# Fitting a minibinder to a bacterial Mrr domain protein

The binder covered a patch formed by two target helices and their neighbouring loops, with leucines, isoleucine and prolines providing a hydrophobic surface and several arginines offering polar partners. The target was a bacterial restriction endonuclease type IV Mrr domain-containing protein, and the binder a 66-residue helical minibinder.

Target sequence: MRGDEARVVAQFSAWLQDAGWQVSTEVDFCDVVATRGGQTLYAEAKGRTTSPGLDVDTMYGQLLRRMLPQVGEDVRYAVVVPQAARTHALRVPEAIRARLNVDVYVVSDEGSVEAVTSPHV

Starting binder: QMSIADEIVALIRSFMAYKAENEELDKKTLEEFMKKARKLEKKAKKEDLKSVIRILMRELEELLNQ

Co-folded model of the target and the binder:
């Protein structure tokens, strides 16, 4: 939590930049905002903590605050979690994540990024 | 005919629309959203669905306490 969130944000941001995204951090009350072409991504990130379930719930709540009422193909939301929080982040059912354009990204201790994306339904 | 997941998403979208249309949020309206969320939480049988509803309920509580 206390230093690890910065690591997770940095590693996720680098991964996005390698994929061609323009990345800003701590902008518009969001840990990560990224754009690529006509796409925009709003992401909340957490590092390793002793309470990954509560932290994940907080992350989803932060996304709810900024979600647009219309689900468009141009805007996506994400929670970015360390490996230890993967199961908690995926507890929100895929059917709900897909309808809300929410993706899950898992960042390992070594900085590898797993993308768990759902197509819009 | 709607699944519980459909009802949860519909409630979330209604809340998002309300927030988008209003710069100031009415306490009575927020309490109505909270009542709907509580009913869905009781109706949902699976813990993963209940957890999603609780996330919304926490956001509503935070707004009600501002």
């Amino acid at each position: 939590m206390r230093g690890d969130e910065a690591r997770v944000v940095a590693q996720f941001s680098a991964w996005l930049q390698d994929a061609g995204w323009q990345v800003s951090t701590e902008v518009d009350f969001c840990d990560v905002v990224a754009t690529r072409g006509g796409q925009t991504l709003y992401a909340e990130a957490k590092g390793r903590t002793t309470s990954p379930g509560l932290d994940v719930d907080t992350m989803y709540g932060q996304l709810l605050r900024r979600m647009l009422p219309q689900v468009g193909e141009d805007v996506r939301y994400a929670v970015v979690v360390p490996q230890a929080a993967r199961t908690h982040a995926l507890r929100v059912p895929e059917a709900i994540r897909a309808r809300l354009n929410v993706d899950v990204y898992v960042v390992s201790d070594e900085g590898s990024v797993e993308a768990v994306t759902s197509p819009h339904v | 005919q709607m699944s519980i997941a459909d009802e949860i998403v519909a409630l979330i979208r209604s809340f998002m629309a309300y927030k988008a249309e209003n710069e100031e949020l009415d306490k009575k309206t927020l309490e109505e959203f909270m009542k709907k969320a509580r009913k869905l939480e009781k109706k949902a049988k699976k813990e993963d669905l209940k957890s999603v509803i609780r996330i919304l309920m926490r956001e509503l509580e935070e707004l009600l306490n501002q």

All structures and outcomes here were computed predictions, and none was confirmed by experiment.

In the starting model, binder helix 1 lay across target I96, R99 and L100 and reached the loop around target P69. Binder helix 3 ran from target R91 and P93 to target R65. Each mutant was made from the running best and compared with it.

## 1. K19W + V52I

My read on K19W + V52I was that predicted affinity probably did not move. Binder K19 had hydrogen-bonded to the backbone of target L64 and R65, whereas the tryptophan rested against R65, perhaps trading polar contact for packing. Binder I52 met target V92 and I96 just as valine had, suggesting room for an extra carbon. The starting design remained the running best.

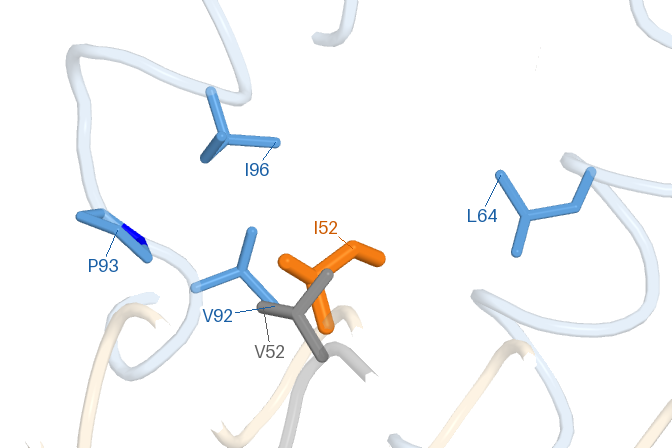
V52I beside target V92, P93 and I96, with the old side chain gray, the new one orange and target residues blue. Here and below, any dashes link polar atoms that lie close in one sampled model; the description keeps to bonds found in a majority of the models.

## 2. A5V + K46E

A5V + K46E seemed to enhance predicted affinity, and this mutant became the running best. The contacts did not explain why. Binder A5 had packed against target I96, while valine only grazed target A95 and I96, and binder V9 lost its contact with I96. Binder position 46, in a loop, had no lasting target contact with either charge.

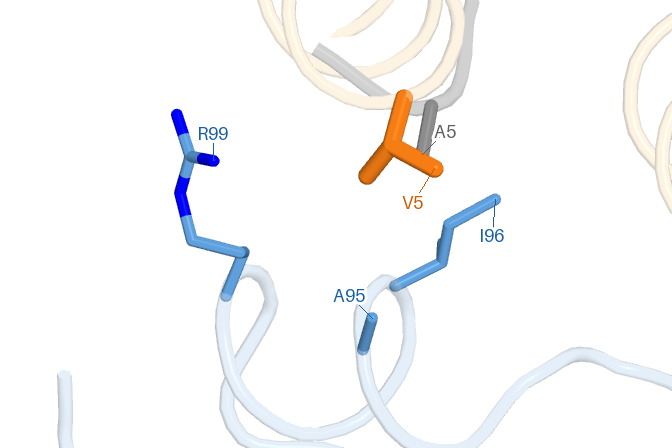
A5V beside target A95, I96 and R99.

## 3. R58Q

The verdict on R58Q was that it seemed not to matter for modelled binding. In the running best, binder R58 only brushed target D57 and T58, and glutamine made no stable contact. Although an aspartate was nearby, the positive charge apparently contributed little. The swap was not kept.

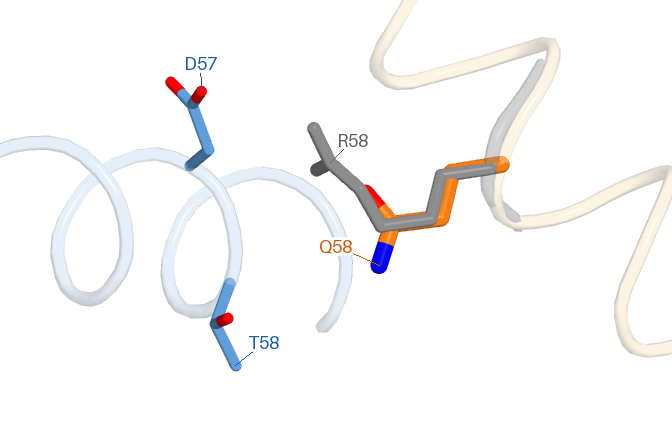
R58Q beside target D57 and T58.

## 4. R58P + E62D

R58P + E62D was predicted to weaken binding and was dropped. Binder E62 had formed a salt bridge with target R65, which the shorter aspartate hardly reached. Proline at binder position 58 lost the light touch on target D57 and T58 and, lacking a backbone NH, may have distorted helix 3. Binder K19 also lost its hydrogen bonds to the target backbone, and binder E59 came off target G61. Either swap could have been responsible.

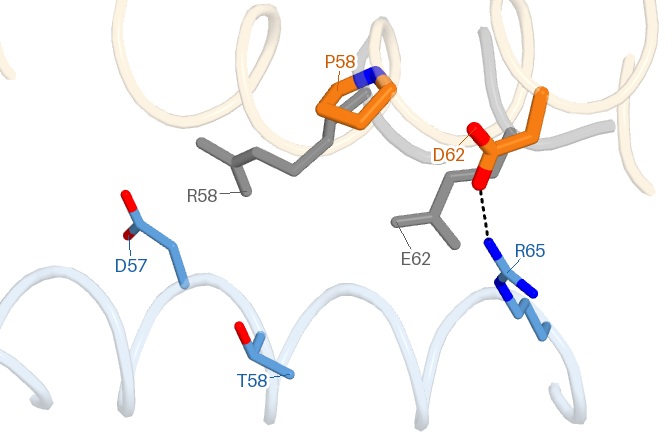
R58P + E62D with target D57, T58 and R65.

## 5. L49V

I read L49V as probably making no real difference to computed affinity. Binder L49 had skimmed target P93 and I96, and valine skimmed only P93. Target I96 gained packing from binder V5 and lost it from binder I8. So peripheral a side chain could apparently be shortened at little cost, but the running best kept its leucine.

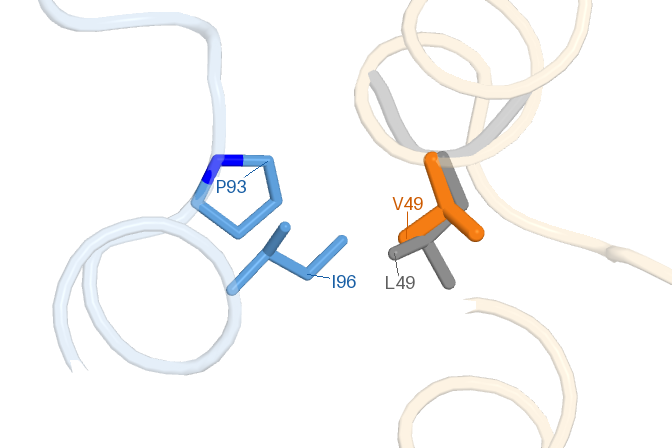
L49V beside target P93 and I96.

## 6. V9W + M16W

V9W + M16W seemed to diminish predicted affinity sharply. Binder V9 had lain against target R99, and binder M16 against the target loop of M67, L68 and P69. The mutant could not be placed reliably on the target, so there were no new contacts to interpret. One or both tryptophans were probably too bulky to let helix 1 settle. Both were discarded.

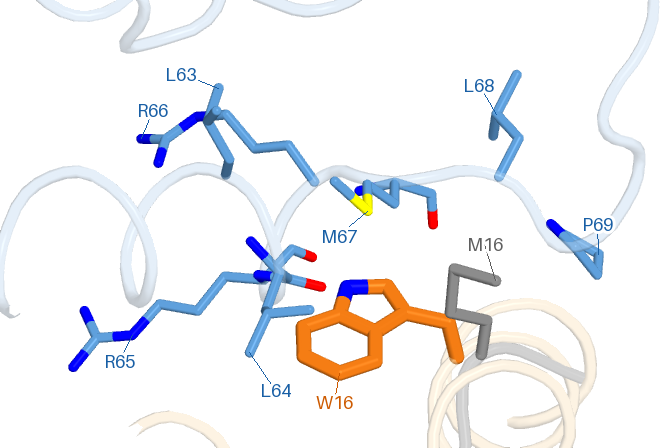
M16W, laid onto the earlier design's pose, with target residues L63 through P69.

## 7. D6W + V9F

As for D6W + V9F, it seemed to hurt modelled binding badly. The swaps removed binder D6, the salt-bridge partner of target R99, and put a ring where binder V9 had packed against that arginine. Again no trustworthy arrangement emerged, and the mutant was dropped. This mutant and the previous one shared an aromatic at position 9, which suggested crowding there, although neither tested it alone.

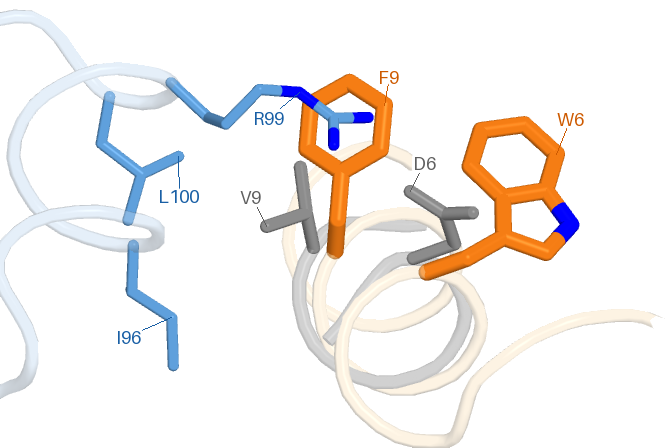
D6W + V9F, laid onto the earlier design's pose, with target I96, R99 and L100.

## 8. I12A + E59D

I12A + E59D was predicted to weaken binding greatly and was rejected. Binder I12 had packed against target L64 and L100, and alanine reached neither. Binder D59 kept the salt bridge to target R65 but left target G61. Binder K19 lost its hydrogen bond to the target R65 backbone, while binder D48 gained a salt bridge with target R91. I suspected the lost hydrophobic packing most, but the two swaps were not separated.

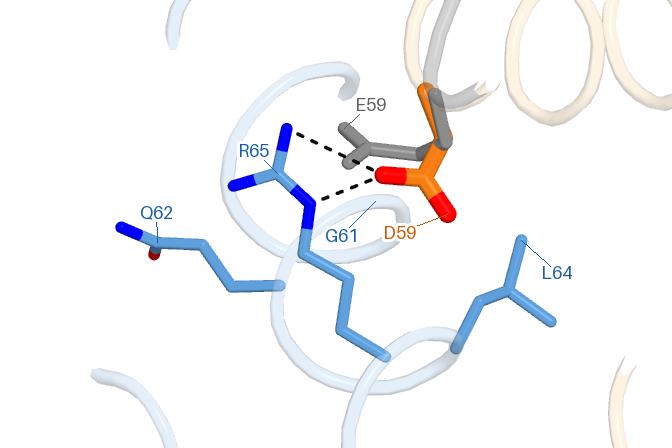
E59D with target G61, Q62, L64 and R65.

## 9. E59Q

My read on E59Q was a probable gain in predicted affinity, and it joined the running best. Binder E59 had sat on target G61 and formed a salt bridge with target R65. Glutamine packed against both and hydrogen-bonded to R65. Binder L63 now also met that arginine, and binder K19 gained a hydrogen bond to the target M67 backbone. A neutral amide is cheaper to bury than a carboxylate, and with binder E62 available to pair with the arginine, a second charge may have been unnecessary.

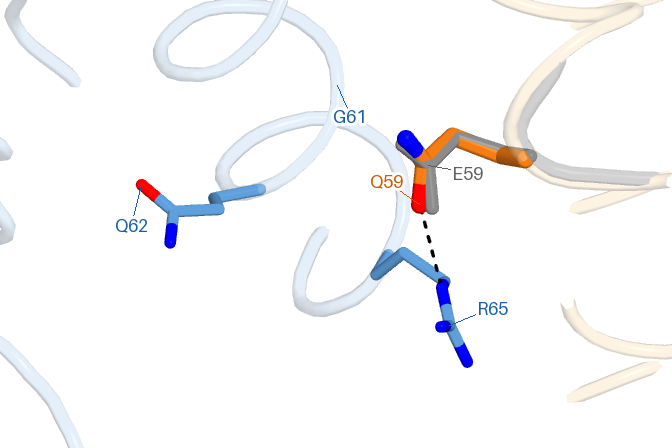
E59Q with target G61, Q62 and R65.

## 10. S51L

S51L seemed to leave computed affinity intact. Binder S51 had made no consistent target contact, while leucine leaned on target R91. Leucine can pack along an arginine's aliphatic stem, but such a flexible partner at the edge of the site may have offered little in return. The swap was not carried forward.

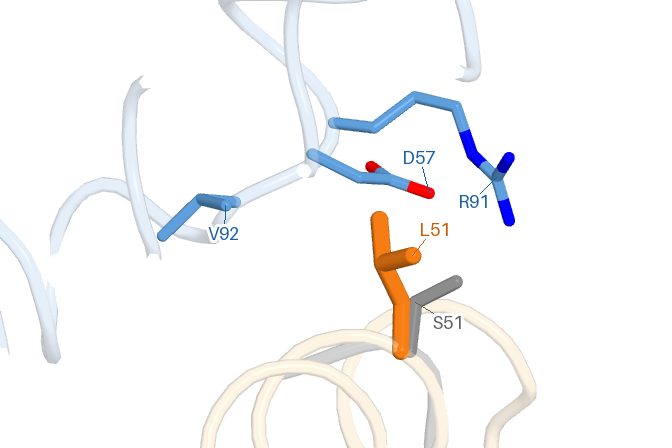
S51L with target D57, R91 and V92.

## 11. R13L + M16V

The verdict on R13L + M16V was that it seemed not to affect predicted binding. Binder position 13 exchanged a hydrogen bond to the target R99 backbone for packing against target L100. Binder V16 covered target M67, L68 and P69, as methionine had. Elsewhere, binder V9 gained target I96, binder I12 lost target L64, and binder K19 traded backbone hydrogen bonds for packing against target R65. Gains and losses may have cancelled, and the running best stood.

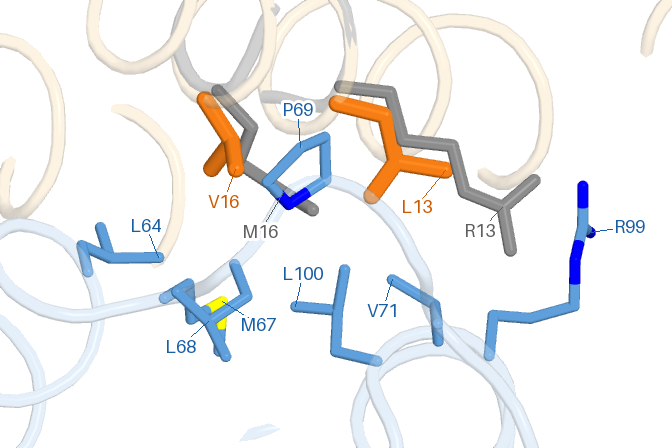
R13L + M16V with target M67, L68, P69, R99 and L100.

## 12. F15A + D48G

F15A + D48G left modelled binding essentially unchanged. Binder F15 had only grazed target L64, and alanine lost that contact. Binder D48 had packed against target R91 and P93, which glycine scarcely touched. Helix 1 contacts also shifted, with binder M16 replacing binder I12 on target L64. Neither removed side chain looked essential, though the swaps were not adopted.

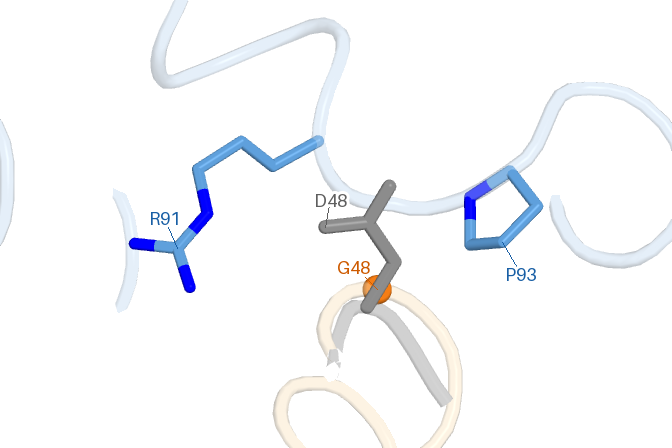
D48G beside target R91 and P93.

## 13. M16V + L49N

I read M16V + L49N as a probable gain in computed affinity, and it became the running best. Binder V16 retained the contacts with target M67, L68 and P69, and binder N49 brushed target P93 and I96 much as leucine had. New packing appeared elsewhere, from binder V5 onto target A95 and I96 and from binder K19 onto target R65. M16V had brought no gain alongside R13L, so its partner swap seemed to matter. Either L49N helped or R13L had masked a benefit.

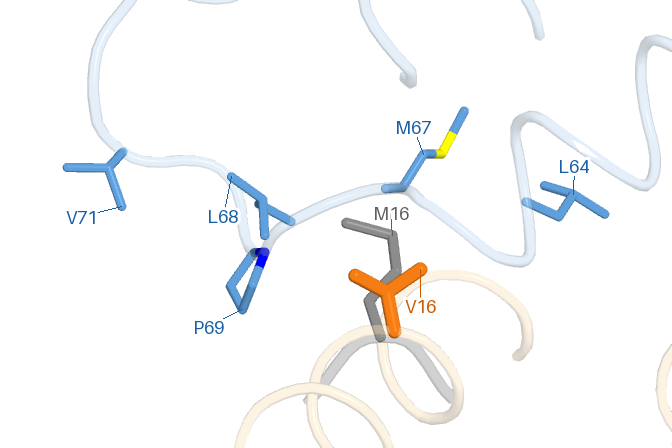
M16V with target L64, M67, L68, P69 and V71.

## 14. K19R + E61Q

K19R + E61Q seemed to leave predicted affinity where it was. Binder K19 had packed against target R65 and hydrogen-bonded to its backbone. Arginine added hydrogen bonds to the backbone of target L64 and M67, along with packing against target R66. Binder position 61 had no settled target contact before or after. Neither swap was kept.

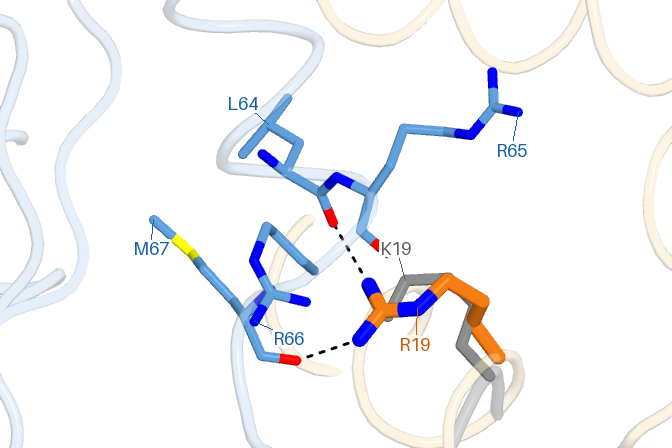
K19R with target L64, R65, R66 and M67.

## 15. K19R

As for K19R alone, it seemed not to matter for modelled binding. Binder R19 again hydrogen-bonded to the backbone of target L64, R65 and M67, where lysine had reached only R65, and binder R58 gained a salt bridge with target D57. Polar contacts compete with water, which may be why the richer network brought no gain. The running best retained lysine.

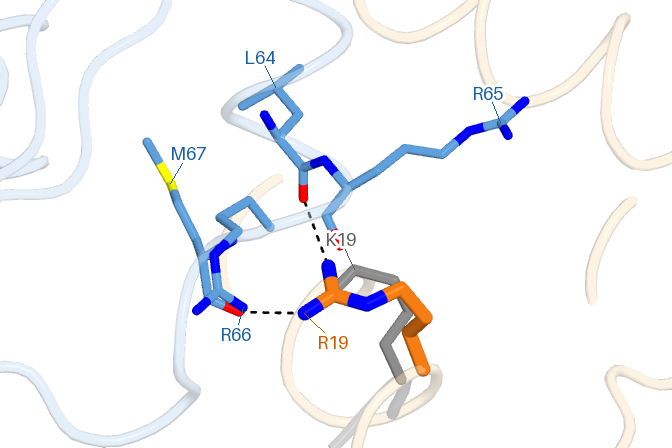
K19R beside target residues L64 through M67.

## 16. R13L + Q59F

R13L + Q59F was predicted to weaken binding and was dropped. Binder L13 packed against target V71 and L100 in place of the hydrogen bond to the target R99 backbone. Binder F59 lay against target L64 and R65, giving up target G61 and the hydrogen bond to R65. That arginine also lost binder E62 and L63, and binder I12 came off target L64. Since R13L had been tolerated alongside M16V, the likelier cause was the ring disturbing the polar contacts around target R65.

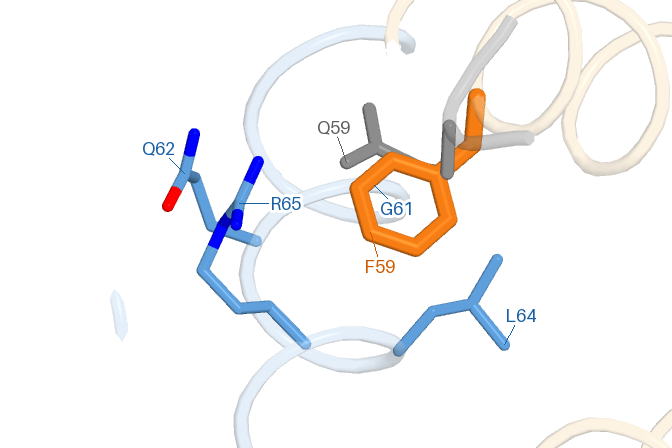
Q59F with target G61, Q62, L64 and R65.

## The final design

The overall best was mutant 13, carrying A5V + M16V + K46E + L49N + E59Q. It was predicted to bind far better than the starting design, and its interface was modelled with confidence.

Final binder: QMSIVDEIVALIRSFVAYKAENEELDKKTLEEFMKKARKLEKKAKEEDNKSVIRILMRQLEELLNQ

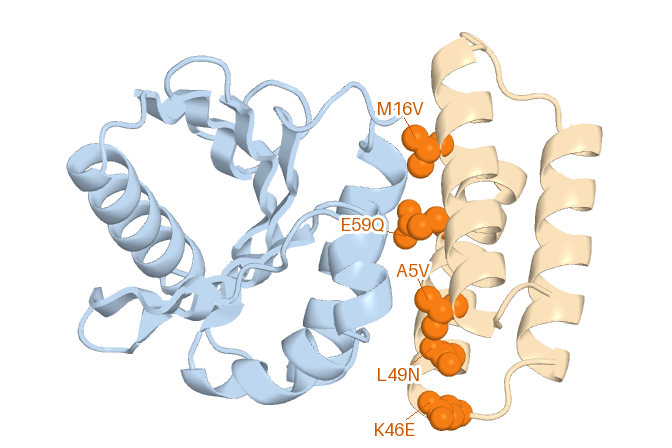
The whole final complex, with the target pale blue, the binder pale orange and side chains that differ from the start as orange spheres.

## What this target wants from a binder

The predictions favored a hydrophobic face of modest aliphatic side chains. On binder helix 1, V5, I8 and V9 gathered around target I96, I12 spanned target L64 and L100, and V16 and A20 covered the target loop at P69. On helix 3, binder V52 met target V92 and I96, binder I55 met target D57 and Y60, and binder L56 met target L64.

Around that face, they favored polar partners for the target's arginines. Binder D6 paired with target R99, while target R65 was held by a neutral glutamine at binder position 59, a glutamate at 62, a leucine at 63 and a lysine or arginine at 19. E59Q was the only swap that improved predicted binding on its own, and extra contacts at binder positions 19 and 51 bought no clear gain.

The predictions disfavored mutants with large aromatics at binder positions 6, 9, 16 or 59, alanine at 12, shortened acids at 59 or 62, or proline at 58. Each of those warnings came from a double swap, so it applied more firmly to the pair than to either residue alone.